# Designing a minibinder against a Deinococcus DUF309 protein

A tryptophan on one of the target's helices marks this site, with glutamates nearby and arginines and lysines farther along the surface. The target is a DUF309 domain-containing protein from Deinococcus, possibly a single domain of it. Every structure and change in binding here is computed, not measured.

Target: MFTAADQQAFEEGVRLFDVGQWWEAHEAWEGPWLTAQGPDRAFLQALILLAAALHRRWHYGSLTHRNFHKAVKYLDTLPDEYGGVQLAHLRAAVWDALHTPDVFPRIPRQP

Starting binder: MSPSERRVERKKRILRELIRRYGPERGLRLAFRLLIIGPDESETDEEQDAISAAIDAARLAALAAEAQ

Predicted starting complex, target first:
């Protein structure tokens, strides 16, 4: 899927997302996004937008969830599991976290 | 030009200016933050798609220019 450097950036973004540092997570994923193509680009763009949605909800008080709805457009082009991530579960977990304070979703990886 | 088309053209102009001023890597990161993530705005799905496509086209053009 990714080069070694891009894989490291992807994994750092996952670590940051899982500890609720959503702005930093999206910044980590922007590097691989610059060169990604096809389904990999849609995957990274969806992850970036999901992180941005959580950031804006809880740090800026956004209630429109526009970045979540943008992410769904990319998720709809991908299988329910892609890049080792259970995307259908992630989508549901992020939506719940947008409506429930103090819920910190994790990127649902394959065991 | 409709108001929707004017909004899209303004954002495309911002995208081009960010790339010109900051270079393709930093300019595209700033454009993504400002034009895709951005503050909550009343954008139609069609407007969002047009901006996303413009950013992708600029990304591909920058990659092609780097290859030369």
């Amino acid at each position: 899927m990714f080069t070694a450097a891009d894989q490291q950036a992807f994994e750092e973004g996952v670590r940051l997302f899982d500890v609720g540092q959503w702005w930093e997570a999206h910044e980590a994923w922007e590097g691989p996004w610059l060169t990604a193509q096809g389904p990999d680009r849609a995957f990274l763009q969806a992850l970036i937008l999901l992180a941005a949605a959580l950031h804006r909800r809880w740090h800026y008080g956004s209630l429109t969830h526009r970045n979540f709805h943008k992410a769904v457009k990319y998720l709809d082009t991908l299988p329910d599991e892609y890049g080792g991530v259970q995307l259908a579960h992630l989508r549901a977990a992020v939506w719940d976290a947008l409506h429930t304070p103090d819920v910190f979703p994790r990127i649902p990886r394959q065991p | 030009m409709s108001p929707s088309e004017r909004r899209v053209e303004r954002k495309k102009r911002i995208l081009r200016e960010l790339i010109r001023r900051y270079g393709p890597e930093r300019g595209l990161r700033l454009a993504f933050r400002l034009l895709i993530i951005g503050p909550d705005e009343s954008e139609t799905d069609e407007e969002q798609d047009a901006i996303s496509a413009a950013i992708d086209a600029a990304r591909l053009a920058a990659l092609a220019a780097e290859a030369q």

The 68-residue binder meets that tryptophan, Trp33, and its surroundings through its second and third helices and the loop between them. Each candidate is built on, and compared with, the best design so far, called the template. Substitutions always belong to the binder.

## 1. Positions 41 and 59

Aspartate goes in place of Glu41, whose backbone hydrogen-bonds to target Arg66, and alanine in place of Arg59, which bonds to the target backbone at Leu34 and Ala36. Binding is examined, and the prediction is parity with the template. Asp41 keeps its bond, while Ala59 loses arginine's. Removing a positive charge near target Arg41 may compensate.

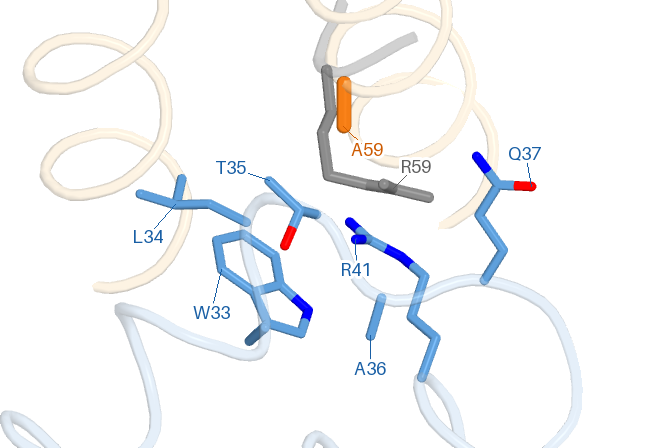
Alanine in place of Arg59 near target Leu34, Ala36 and Arg41, with the old side chain gray, the new orange and target residues blue. Dashes in these pictures mark polar contacts in a single prediction; the description keeps to bonds found in a majority of the models.

## 2. Positions 25, 39 and 49

Arginine replaces Glu25, glycine Pro39, and serine Asp49; the originals touch target Leu34, Arg56 and Lys73, respectively. Predicted binding is on par with the template. Arg25 still meets target Leu34, but the other positions disengage, suggesting that Asp49's salt bridge is dispensable.

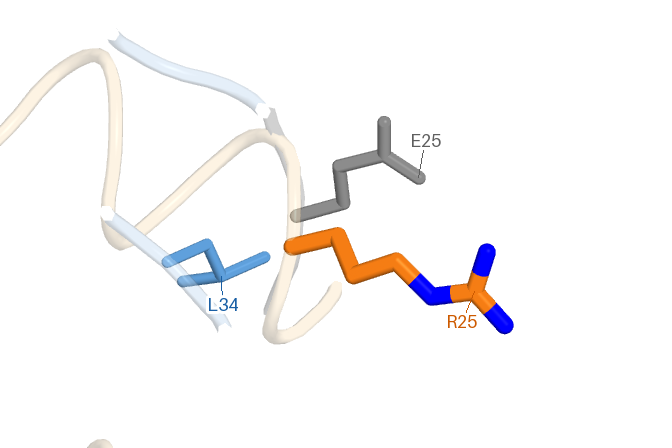
Arginine in place of Glu25, beside target Leu34.

## 3. Positions 29 and 40

Tryptophan goes in place of Arg29, the salt-bridge partner of target Glu30, and glutamate in place of Asp40, which has no steady contact. This mutant looks like a step backward in the model. No reliable pose emerges; losing a well-placed positive charge is a plausible cause.

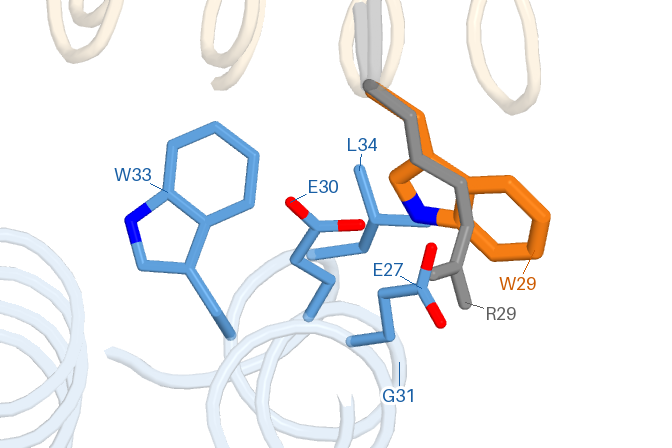
Tryptophan in place of Arg29, near target Glu27 and Glu30.

## 4. Positions 40 and 43

Threonine replaces the unengaged Asp40, and tryptophan replaces Glu43, whose backbone bonds to target Arg66. The computed result is a loss relative to the template. Both newcomers rest against Arg66, but the bond disappears, and this basic patch may prefer acidic neighbors.

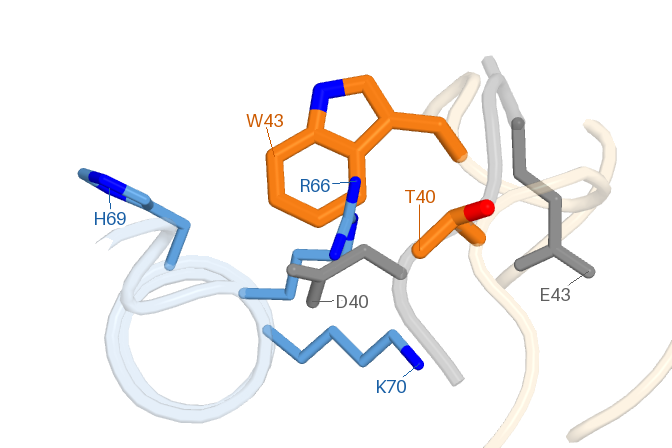
Threonine and tryptophan in place of Asp40 and Glu43, near target Arg66.

## 5. Positions 39 and 42

Tryptophan goes in place of Pro39, which lies against target Arg56, and glutamate in place of the unengaged Ser42. Predicted binding is level with the template. Trp39 finds no partner and Glu42 only grazes target Arg66, although binder Glu43 gains a salt bridge to target Lys70.

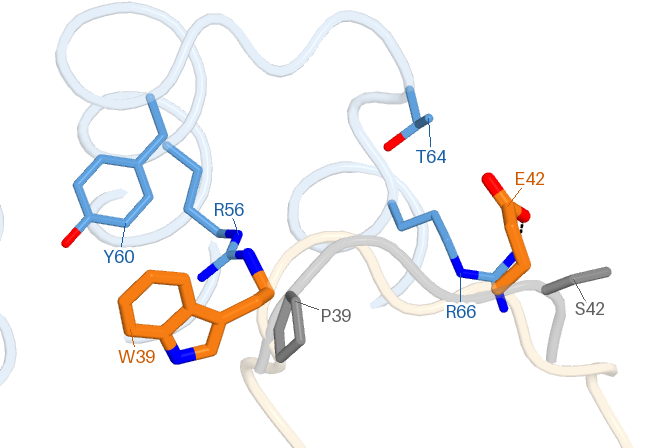
Tryptophan and glutamate in place of Pro39 and Ser42, near target Arg56 and Arg66.

## 6. Positions 25 and 37

Tyrosine replaces Glu25, beside target Leu34, and threonine replaces Ile37, which touches target Ala52 and bonds through its backbone to target Asn67. The modelled mutant looks like a setback. These contacts persist and leave the loss unexplained, though polar threonine may suit the spot by Ala52 less well.

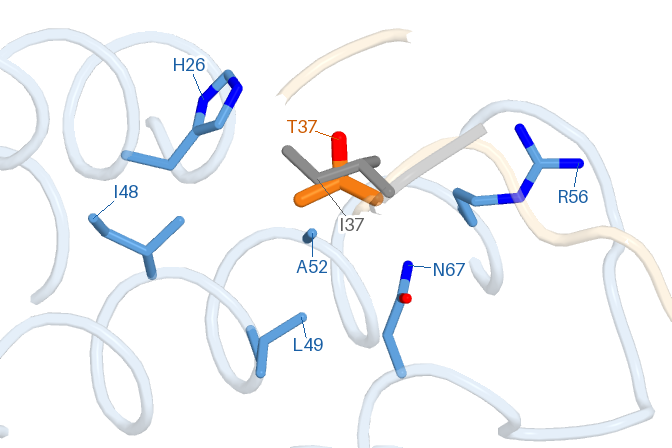
Threonine in place of Ile37, near target Ala52 and Asn67.

## 7. Positions 29, 43 and 56

Glutamate replaces Arg29, proline Glu43, and leucine Asp56; the originals bond to target Glu30, Arg66 and Arg41, respectively. The prediction is a large loss, with no dependable pose. Likely contributors are the removed salt bridges and a negative charge now facing target Glu30.

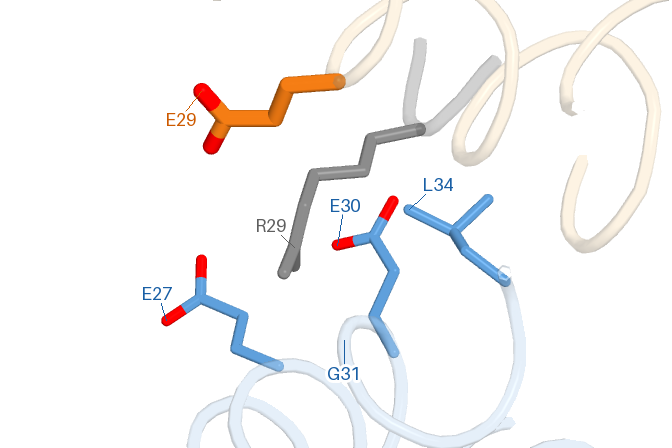
Glutamate in place of Arg29, near target Glu27 and Glu30.

## 8. Positions 39, 42 and 48

Glycine replaces Pro39, beside target Arg56; glutamate replaces the unengaged Ser42; and alanine replaces Gln48, beside target Lys70. Binding is expected to match the template. Gly39's backbone bonds to target Arg66, and binder Glu43 pairs with Arg66 and Lys70, perhaps offsetting the contact lost at Ala48.

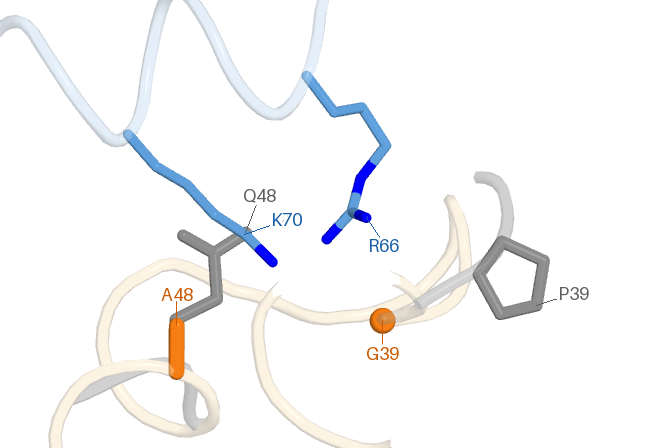
Glycine and alanine in place of Pro39 and Gln48, near target Arg66 and Lys70.

## 9. Positions 25 and 52

Arginine goes in place of Glu25, beside target Leu34, and aspartate in place of Ser52, which only brushes target Tyr74. The mutant looks like an improvement in the model and becomes the template. Asp52 forms a salt bridge with target Arg41 and hydrogen-bonds to target Gln45 and Tyr74. Since Arg25 hardly touches the target, this network is the likelier cause, though it is not tested alone.

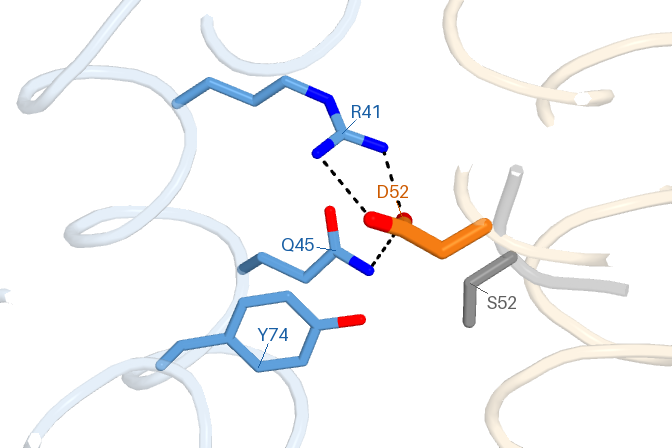
Aspartate in place of Ser52, among target Arg41, Gln45 and Tyr74.

## 10. Positions 9, 39 and 44

Alanine replaces Glu9, glycine Pro39, and aspartate Thr44; only the proline even grazes the target, at Arg56. The computed result is parity. Gly39 skims target Lys70 and the others stay unengaged, so little changes at the interface.

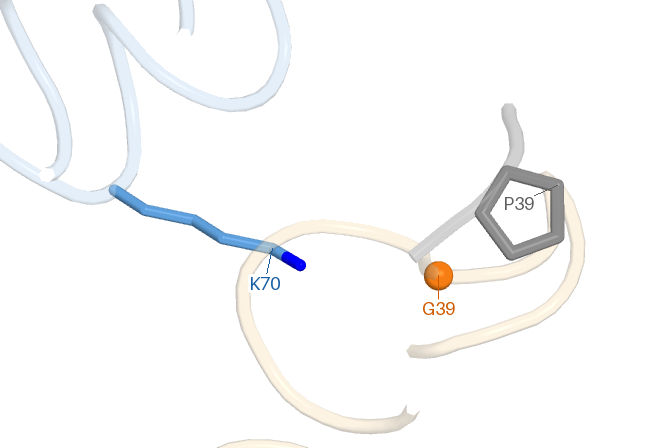
Glycine in place of Pro39, near target Lys70.

## 11. Positions 29, 32 and 48

Asparagine replaces Arg29, paired with target Glu30; valine replaces Phe32, nestled against target Trp33, Gln45 and Ile48; and histidine replaces Gln48, beside target Lys70. Predicted binding is inferior to the template's. His48 gains a hydrogen bond to target Tyr74, but the Glu30 salt bridge vanishes and Val32 reaches only Trp33. Those losses probably outweigh the gain.

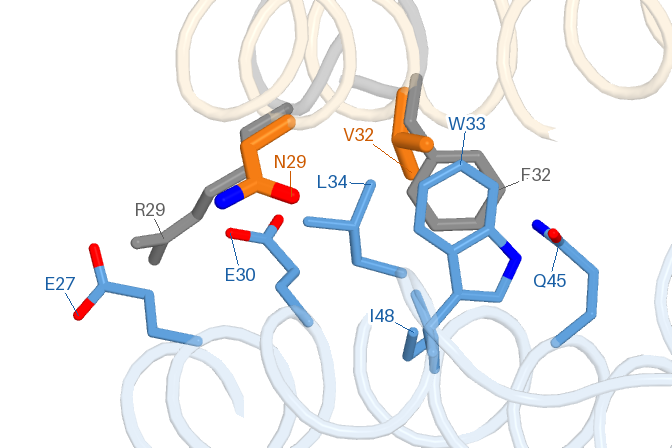
Valine and asparagine in place of Phe32 and Arg29, near target Glu30, Trp33 and Ile48.

## 12. Positions 28 and 52

Methionine goes in place of Leu28, against target Leu34, and glutamate in place of Asp52, bonded to target Arg41, Gln45 and Tyr74. The model suggests a step backward. Met28 keeps its contact, but Glu52 retains only Tyr74. Despite the same charge, its longer side chain seems to misplace the carboxylate.

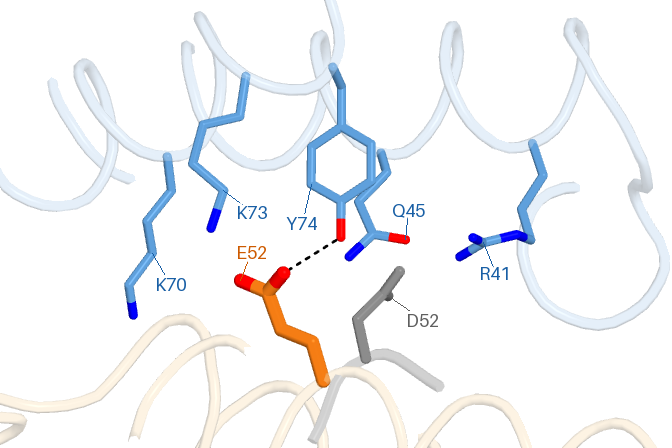
Glutamate in place of Asp52, near target Arg41, Gln45 and Tyr74.

## 13. Positions 42 and 48

Glutamate replaces the unengaged Ser42, and leucine replaces Gln48, beside target Lys70. The prediction is a gain, and this candidate becomes the template. Glu42 touches target Arg66, while Leu48 lies against target Lys70 and Lys73. Lysine's hydrocarbon stem is a good partner for leucine, which may explain the gain, since earlier candidates with Glu42 only tie.

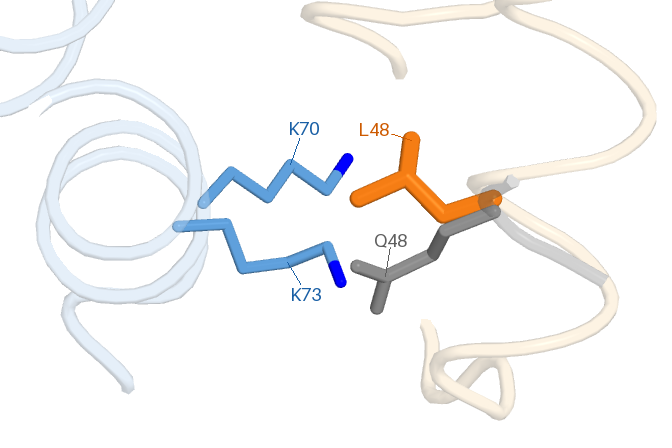
Leucine in place of Gln48, beside target Lys70 and Lys73.

## 14. Positions 39, 44 and 49

Glycine replaces Pro39, which grazes target Arg56; aspartate replaces the unengaged Thr44; and serine replaces Asp49, paired with target Lys73. Computed binding is on par with the template. No newcomer makes firm contact and the loop loses some bonds, but binder Asp45 takes over Lys73, possibly compensating.

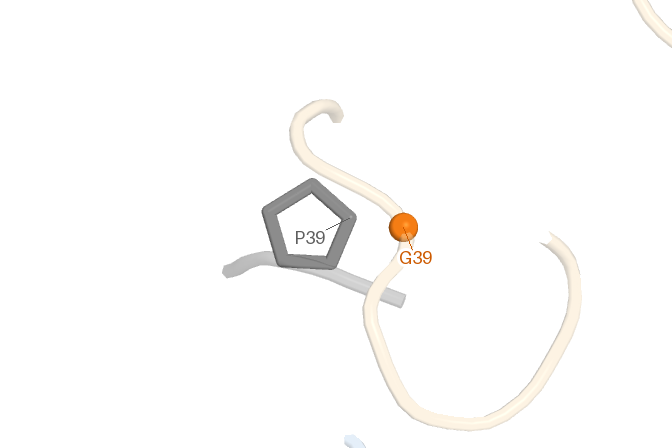
Glycine in place of Pro39, with no target residue close enough to show.

## 15. Positions 33, 34 and 39

Aspartate replaces Arg33, paired with target Glu27 and Glu30; arginine replaces the binder's unengaged Leu34; and glycine replaces Pro39, which grazes target Arg56. The modelled mutant looks like an improvement and becomes the template. Asp33 hydrogen-bonds to target His26, Gly39's backbone bonds to target Arg66, and Arg34 has no steady partner. The contacts hardly explain the gain, since Asp33 gives up salt bridges and sits near the like-charged Glu30.

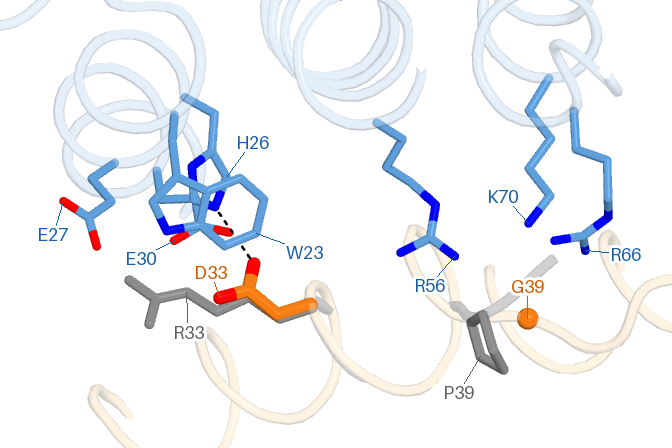
Aspartate and glycine in place of Arg33 and Pro39, near target His26, Glu30 and Arg66.

## 16. Positions 55 and 59

Methionine goes in place of Ile55, against target Trp33, and phenylalanine in place of Arg59, bonded to the target backbone at Trp33, Leu34 and Ala36. The predicted result is a large loss. Met55 still meets Trp33, but Phe59 cannot make those bonds, and binder Asp52 loses its salt bridge to target Arg41. Since alanine at 59 was tolerated earlier, disruptive bulk seems likelier than the missing bonds alone.

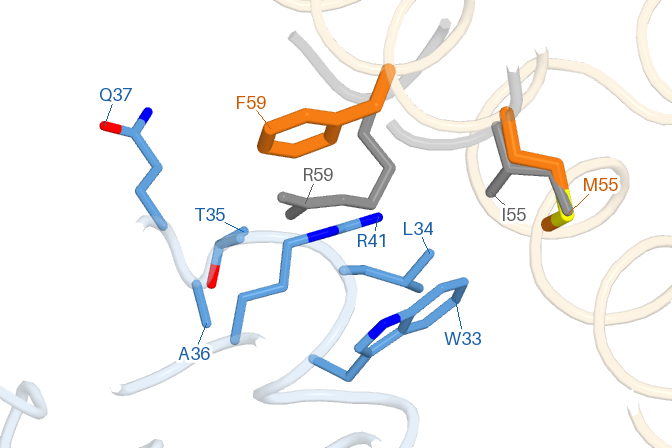
Phenylalanine and methionine in place of Arg59 and Ile55, near target Trp33, Leu34 and Arg41.

## 17. Positions 32 and 39

Tryptophan replaces Phe32, which touches target Glu30, Trp33, Gln45 and Ile48, and threonine replaces Gly39, bonded to target Arg66. Binding is expected to be far inferior to the template's. Thr39 loses that bond. The larger ring reaches target Leu49 but may crowd the site, as binder Arg59 parts from target Trp33.

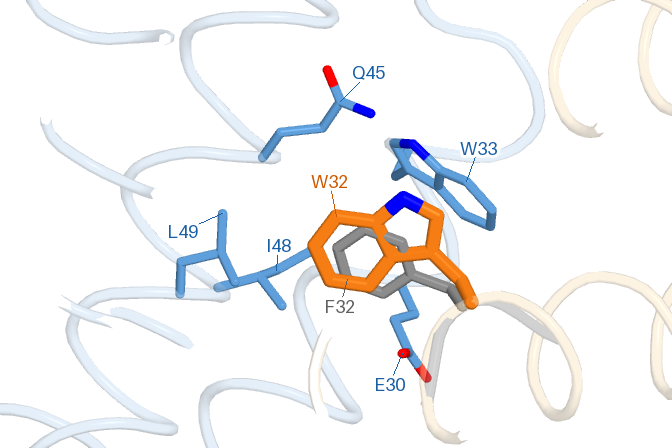
Tryptophan in place of Phe32, among target Trp33, Gln45, Ile48 and Leu49.

## What this target wants

Candidate 15 is the best design, predicted to bind far better than the start. It carries Arg25, Asp33, Arg34, Gly39, Glu42, Leu48 and Asp52.

Final binder: MSPSERRVERKKRILRELIRRYGPRRGLRLAFDRLIIGGDEEETDEELDAIDAAIDAARLAALAAEAQ

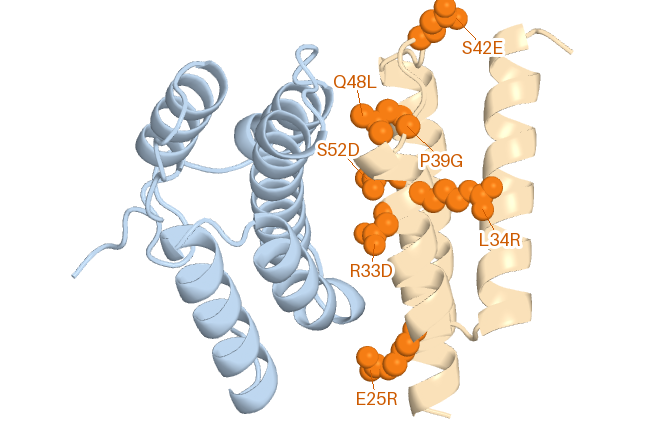
The final complex, with the target pale blue, the binder pale orange and side chains that differ from the start as orange spheres.

The predictions favor a hydrophobic center, with binder Phe32 and Ile55 against target Trp33 and binder Ile37 against target Ala52. Around it, they favor arginine at binder position 29 for target Glu30, a short aspartate at 52 for target Arg41, Gln45 and Tyr74, and leucine at 48 along the target's lysines. Binder Asp56 also pairs with Arg41, Arg59 grips the target backbone, and an acidic loop faces target Arg66 and Lys70. Binder positions 25, 39 and 49 appear more forgiving.

Because substitutions come in groups, individual blame remains an inference. Still, the predictions argue against replacing binder Arg29, shrinking or enlarging Phe32, lengthening Asp52, putting an aromatic ring at 59, or stripping negative charge from the loop.